# Designing a minibinder against a thioredoxin domain-containing protein

The binder covers a mostly helical surface on its target, a thioredoxin domain-containing protein from sulfur-oxidizing symbionts. One stretch of this surface presents proline, valine, isoleucine and tyrosine beside a glutamate and two lysines. Another offers a pair of isoleucines bordered by positively charged side chains.

Target sequence: MMRCFSIALVALLLLSCSNTTPYPALQLSTYEGESIELDQNTPLTLLYFFSMSNPVSIGELYKLHKNILDEEIDIIAIAIQVDRPPNVAIIQRKLLIPIVIDNDNRISPEFGGMQLTPAIKLIKTGNVLYSDDGSIDYEVLNELIANNK

Starting binder, 64 residues: VRRRRRRRRLLRLLEELLAQKITQVFNQISDDDDGDDDDEEIIDRLFEILDKYVENRDRLEKLR

The binder's first helix lies against target Pro55 and Val56 and extends to Asn87 and Ile90. Its second helix runs from target Ile90 and Lys94, across Tyr62, to Glu60, Lys63 and Lys66.

All structures and outcomes here are computed, and none has been confirmed by experiment. Each round makes one or more substitutions in the baseline, the best design so far, and is judged against it.

## Round 1: Glu61→Trp

What happens when tryptophan replaces Glu61 on the binder's second helix?

Prediction: Glu61→Trp is strongly disfavored by the calculation. The glutamate forms a salt bridge with target Lys63, which a bulky, neutral ring cannot reproduce. Losing that charge pair may explain the result, but the variant has no reliable placement on the target, so its own contacts are unknown.

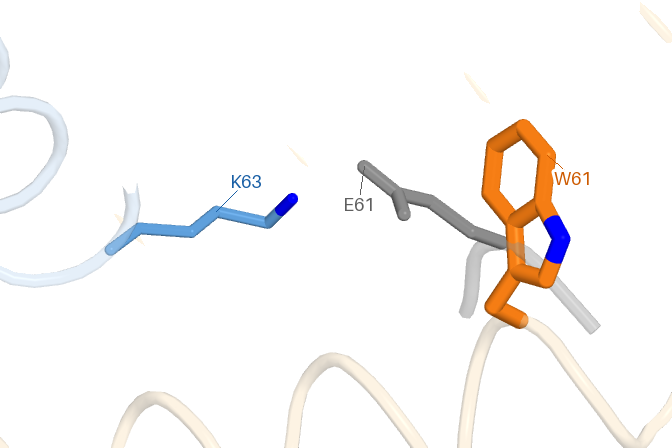
Glu61→Trp near target Lys63, overlaid on the baseline pose, with the old side chain gray, the new one orange and the target residue blue. Throughout, dashed lines are the polar contacts of just the one model drawn; the description keeps to bonds found in a majority of the models.

## Round 2: Leu50→Val

How does a shorter side chain fare at binder position 50?

Prediction: The calculation disfavors Leu50→Val. Leucine, midway along the second helix, rests against target Tyr62. Valine may not reach that ring and is generally less suited to helices, although the variant's position is too uncertain to confirm either explanation.

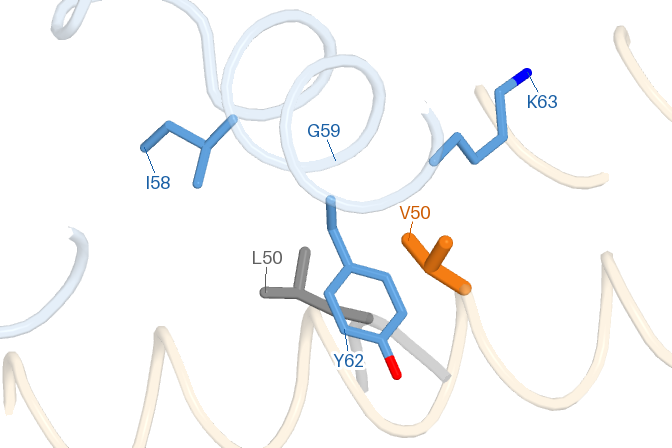
Leu50→Val with target Ile58, Gly59, Tyr62 and Lys63.

## Round 3: Phe26→Tyr

What does adding a hydroxyl to binder Phe26 do?

Prediction: Phe26→Tyr is disfavored by a wide margin. This first-helix ring nestles against target Met52, Ile58 and Asn87, whereas the tyrosine variant finds no convincing fit. A hydroxyl needs room and a hydrogen-bond partner when buried, and this site may not supply them.

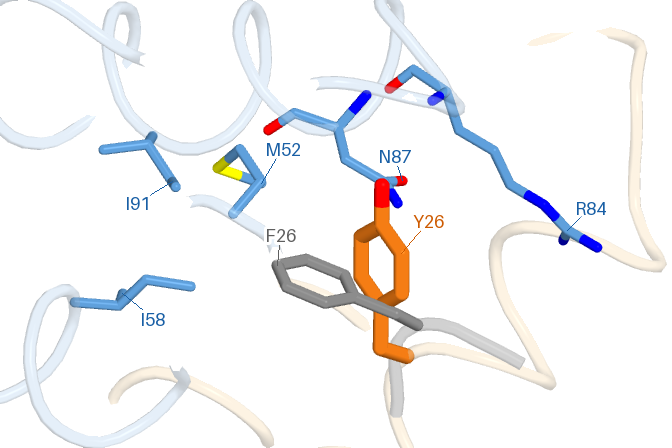
Phe26→Tyr overlaid on the baseline pose, with target Met52, Ile58, Arg84, Asn87 and Ile91.

## Round 4: Leu50→Phe

How does an aromatic ring compare with leucine at binder position 50?

Prediction: Leu50→Phe is heavily disfavored. Leucine's contact with target Tyr62 gives way to an uncertain arrangement of the two proteins. Since the smaller valine also loses ground, the space beside Tyr62 seems to call for a particular shape as well as a nonpolar side chain.

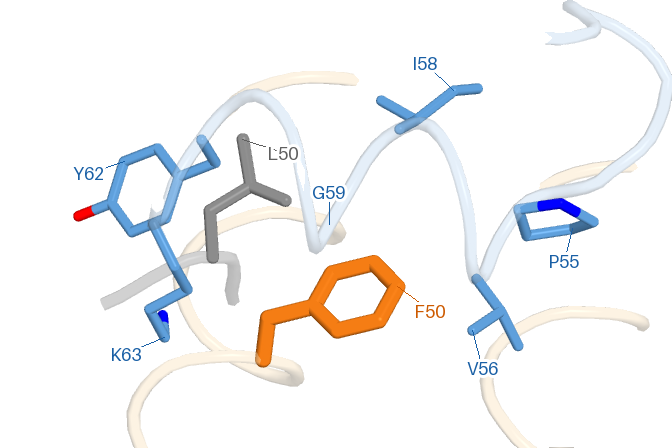
Leu50→Phe with target residues including Ile58, Gly59 and Tyr62.

## Round 5: Arg57→Trp

What follows from exchanging binder Arg57 for tryptophan?

Prediction: The calculation strongly disfavors Arg57→Trp. From the second helix, arginine pairs its charge with target Glu60 and lies against Lys63. Tryptophan has neither the charge nor the flexibility, a plausible reason for the loss, though its contacts cannot be assigned reliably.

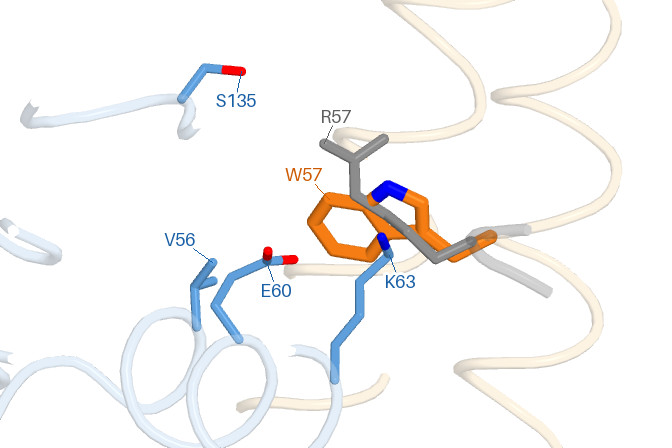
Arg57→Trp overlaid on the baseline pose, with target Val56, Glu60, Lys63 and Ser135.

## Round 6: Phe47→Thr

How does the design respond to threonine in place of binder Phe47?

Prediction: Phe47→Thr is sharply disfavored. This second-helix phenylalanine spans both stretches of the target surface, touching Tyr62, Ile91, Lys94 and Leu95. Small, polar threonine probably leaves much of that space empty, and no dependable complex emerges.

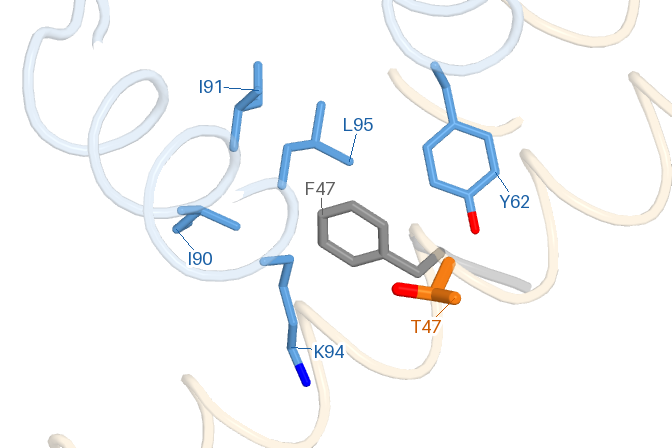
Phe47→Thr overlaid on the baseline pose, with target Tyr62, Ile90, Ile91, Lys94 and Leu95.

## Round 7: Ile43→Leu

Does side-chain branching matter at binder position 43?

Prediction: Ile43→Leu is disfavored by the calculation. Isoleucine, on the second helix, contacts target Ile90; leucine keeps that partner and also reaches Lys94. The contacts do not explain the decline, and they show that an added contact need not improve a design.

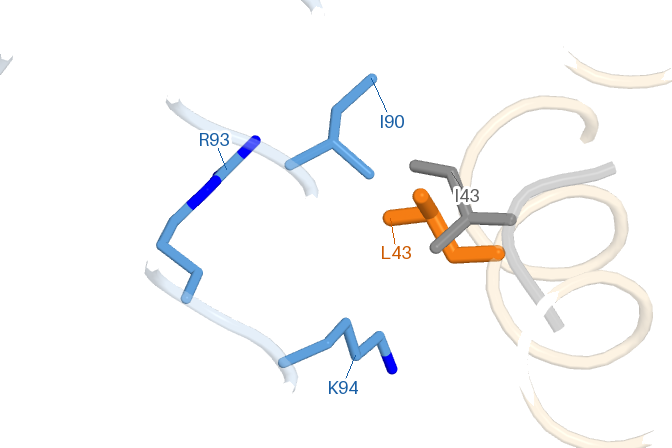
Ile43→Leu with target Ile90, Arg93 and Lys94.

## Round 8: Asp58→Ile

What is the effect of making binder position 58 nonpolar?

Prediction: Asp58→Ile comes out strongly disfavored. The second-helix aspartate only grazes target Lys63, yet the isoleucine variant cannot be placed with confidence. So slight a contact explains little, although a negative charge may be useful near the target's lysines.

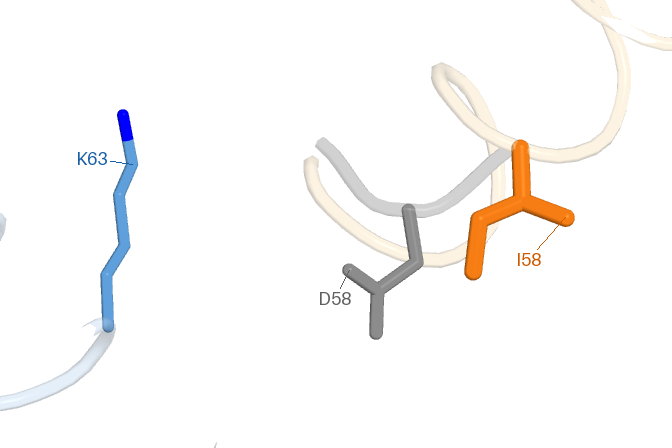
Asp58→Ile beside target Lys63.

## Round 9: Phe26→His and Ser30→Asp

How do histidine at 26 and aspartate at 30 fare together on the binder's first helix?

Prediction: The calculation heavily disfavors Phe26→His with Ser30→Asp, so the starting design remains the baseline. Phe26 meets target Met52, Ile58 and Asn87, while Ser30 brushes Arg84; the variant's contacts are uncertain. A more polar ring may be costly, as with tyrosine, but neither substitution can be blamed alone.

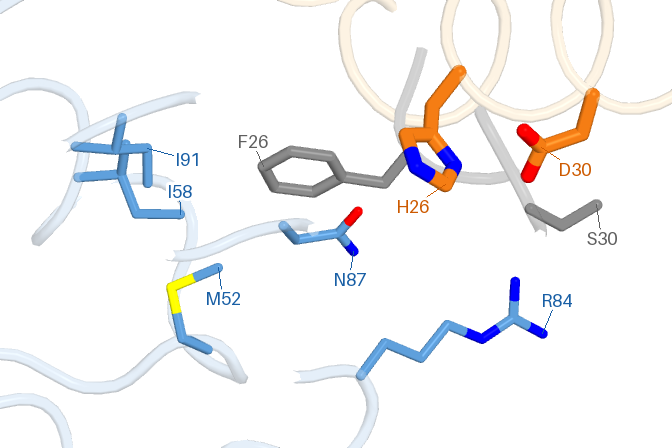
Phe26→His and Ser30→Asp overlaid on the baseline pose, with target Met52, Ile58, Arg84, Asn87 and Ile91.

## Round 10: Ser30→Ala and Asp39→Tyr

What comes of changing one position on each binder helix?

Prediction: Ser30→Ala with Asp39→Tyr is favored, and both enter the baseline. Alanine settles against target Arg84, which serine only skims. On the second helix, Asp39 has no steady partner, whereas tyrosine reaches target Ile90. Broader nonpolar contact could account for the gain, but each substitution's share is unknown.

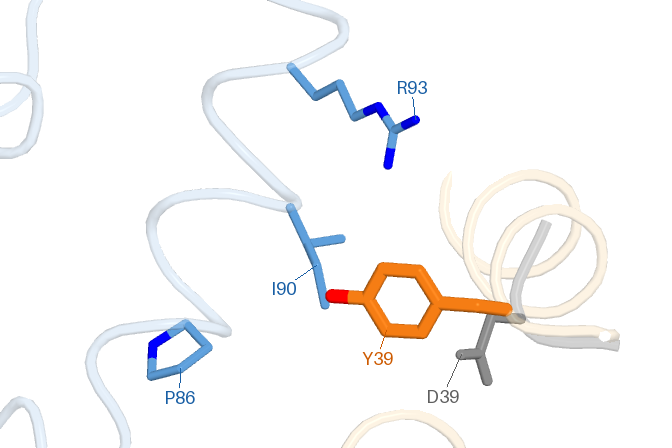
Asp39→Tyr with target Pro86, Ile90 and Arg93.

## Round 11: Ala19→Thr

How does threonine compare with alanine at binder position 19?

Prediction: The calculation favors Ala19→Thr, which is carried forward. Both side chains sit against target Pro55 from the first helix. The larger threonine may cover the proline ring more fully, but with the partner unchanged, the contacts do not establish a reason.

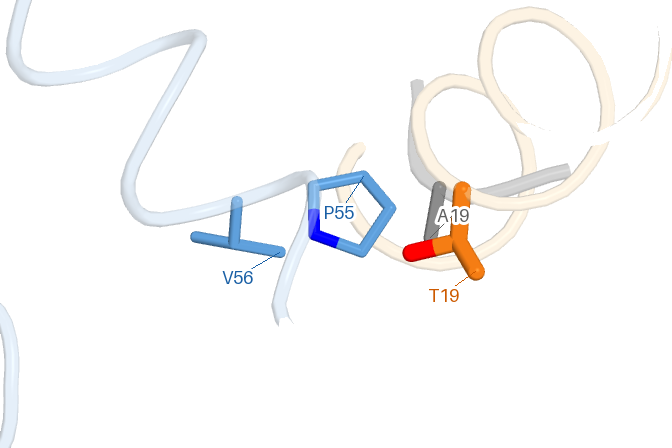
Ala19→Thr with target Pro55 and Val56.

## Round 12: Ile42→Leu

What happens when binder Ile42 becomes its isomer, leucine?

Prediction: Ile42→Leu is favored and joins the baseline. Neither residue has a lasting contact with the target. Elsewhere, binder Phe26 loses touch with target Ile58, and binder Asp44 loses its salt bridge to target Lys94. These losses do not explain the gain; leucine may simply suit the second helix better.

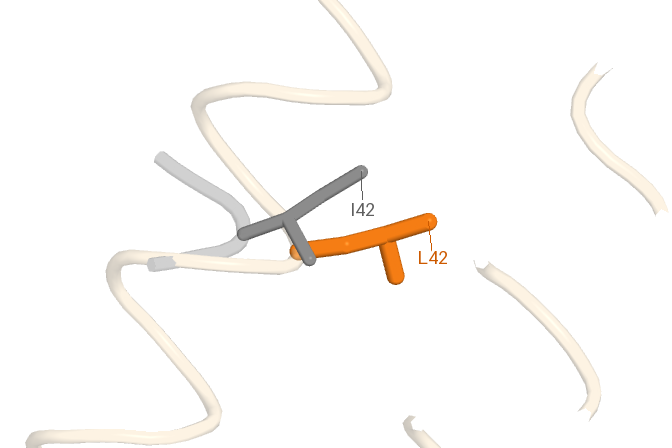
Ile42→Leu, with no target residue near enough to be drawn.

## Round 13: Leu18→Tyr

How does tyrosine fare at position 18 of the binder's first helix?

Prediction: Leu18→Tyr is strongly disfavored. Leucine lightly touches target Pro55, Val56 and Gly59, while tyrosine grazes only Val56. Binder Ile22, Phe26 and Phe47 gain contacts with target Val56, Ile58 and Leu95, respectively. However, Phe47 parts from target Tyr62, and target Arg93 loses the salt bridge with binder Glu40 and the contact with binder Ile43 that it has in the baseline. The larger ring may shift the binder into a poorer fit.

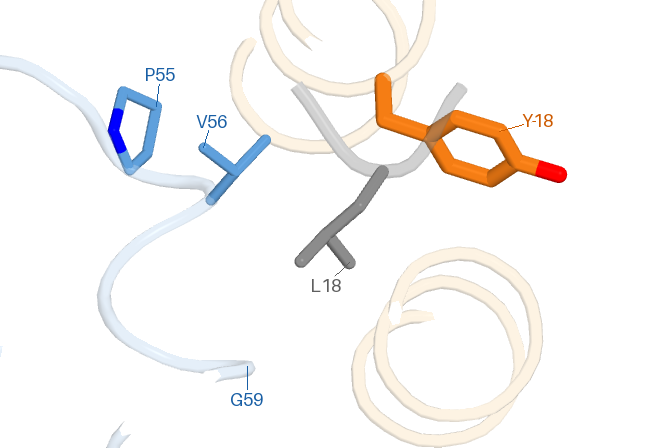
Leu18→Tyr with target Pro55, Val56 and Gly59.

## Round 14: Leu18→Tyr and Glu41→Arg

What if the same tyrosine comes with a charge reversal on the binder's second helix?

Prediction: Together, Leu18→Tyr and Glu41→Arg are heavily disfavored. Tyr18 again only skims target Val56, and position 41 has no steady target partner before or after. Binder Ile22 gains target Val56, binder Phe26 regains target Ile58, and binder Asn27 hydrogen-bonds to target Arg84. Meanwhile, binder Phe47 loses target Ile91, and both links to target Arg93 disappear again. The repeated pattern suggests a disturbance from tyrosine that arginine does not repair.

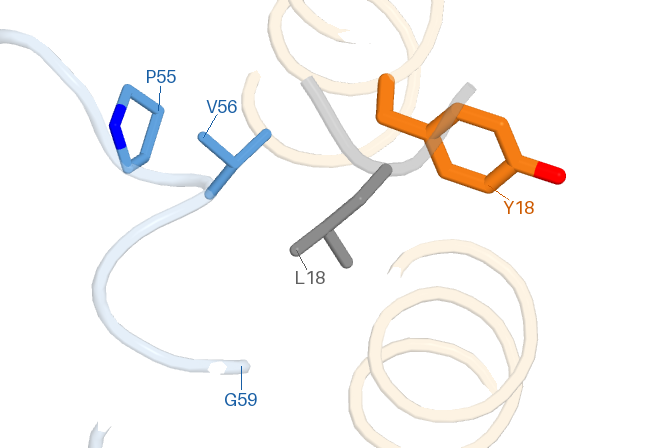
Leu18→Tyr in the double variant, with target Pro55, Val56 and Gly59.

## Round 15: Ile22→Val

What does trimming one carbon from binder Ile22 do?

Prediction: The calculation is essentially indifferent to Ile22→Val, and the baseline keeps isoleucine. Either side chain leans on target Pro55 from the first helix, which suggests that the extra carbon contributes little here.

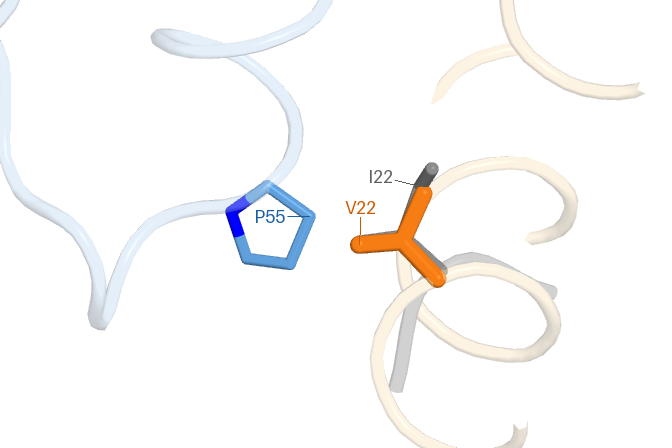
Ile22→Val beside target Pro55.

## Round 16: Phe47→Leu and Leu50→Val

How do two smaller nonpolar side chains fare in the middle of the binder's second helix?

Prediction: Phe47→Leu with Leu50→Val is disfavored by a large margin. In the baseline, both positions contact target Tyr62, and Phe47 also meets target Ile91 and Lys94. The variant has no trustworthy placement, perhaps because shrinking both hollows out the interface. Leu50→Val is disfavored alone in the starting design, but the effect of Phe47→Leu is not isolated.

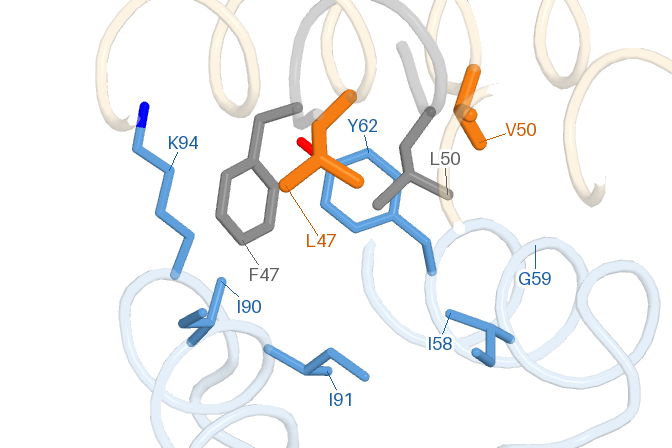
Phe47→Leu and Leu50→Val overlaid on the baseline pose, with target residues including Tyr62, Ile91 and Lys94.

## Round 17: Leu50→Phe

How does phenylalanine at binder position 50 fare in the updated baseline?

Prediction: As in round 4, the calculation strongly disfavors Leu50→Phe. Leucine still lies against target Tyr62, and the ring again leaves the complex poorly defined. The same result in two backgrounds supports the idea of limited room at this position.

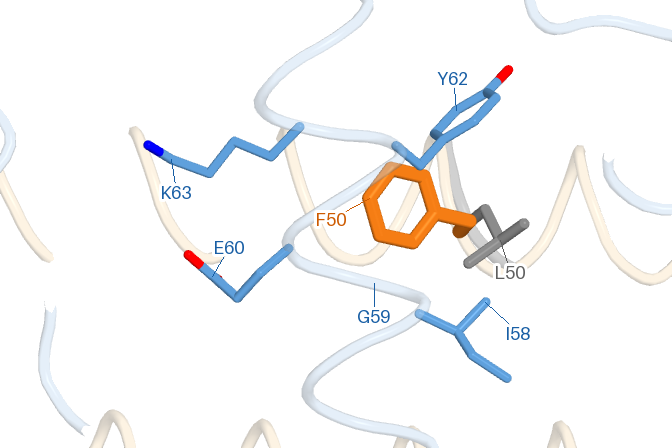
Leu50→Phe overlaid on the baseline pose, with target Ile58, Gly59, Glu60, Tyr62 and Lys63.

## The resulting design

The best design is the baseline from round 12, carrying Ala19→Thr, Ser30→Ala, Asp39→Tyr and Ile42→Leu. The calculation strongly favors it over the start and models its interface with confidence, although real binding remains untested.

Final sequence: VRRRRRRRRLLRLLEELLTQKITQVFNQIADDDDGDDDYEELIDRLFEILDKYVENRDRLEKLR

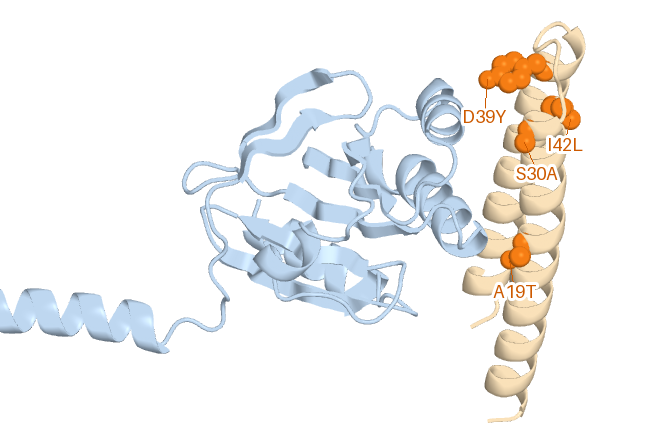
The whole final complex, with the target pale blue, the binder pale orange and side chains that differ from the start as orange spheres.

## What this target wants from a binder

The predictions favor a closely fitted nonpolar center. Binder Phe47 supplies a large ring between target Tyr62, Ile91 and Lys94, and binder Leu50 a medium-sized side chain against Tyr62. Binder position 26, against target Asn87 and Ile91 in the final design, does best with phenylalanine among the rings tried. At binder position 43, beside target Ile90, isoleucine is preferred to leucine.

Around this center, the favored design matches charges: binder Glu40 with target Arg93, Asp51 with target Lys66, Arg57 with target Glu60, and Glu61 with target Lys63. Binder Asp51 and Tyr53 also hydrogen-bond to target Tyr62 and Glu60, respectively. Of these binder positions, only 57 and 61 are probed directly, and only with tryptophan.

At the edges, the predictions favor binder Thr19 on target Pro55 and accept isoleucine or valine at binder position 22. They also favor binder Ala30 and Tyr39 as a pair, against target Arg84 and Ile90, and binder Leu42 away from direct contact.

In the binder, the predictions argue against shrinking Phe47, replacing Leu50 with valine or phenylalanine, placing tyrosine at 18 or 26, and trading the charges at 57, 58 or 61 for bulky nonpolar side chains.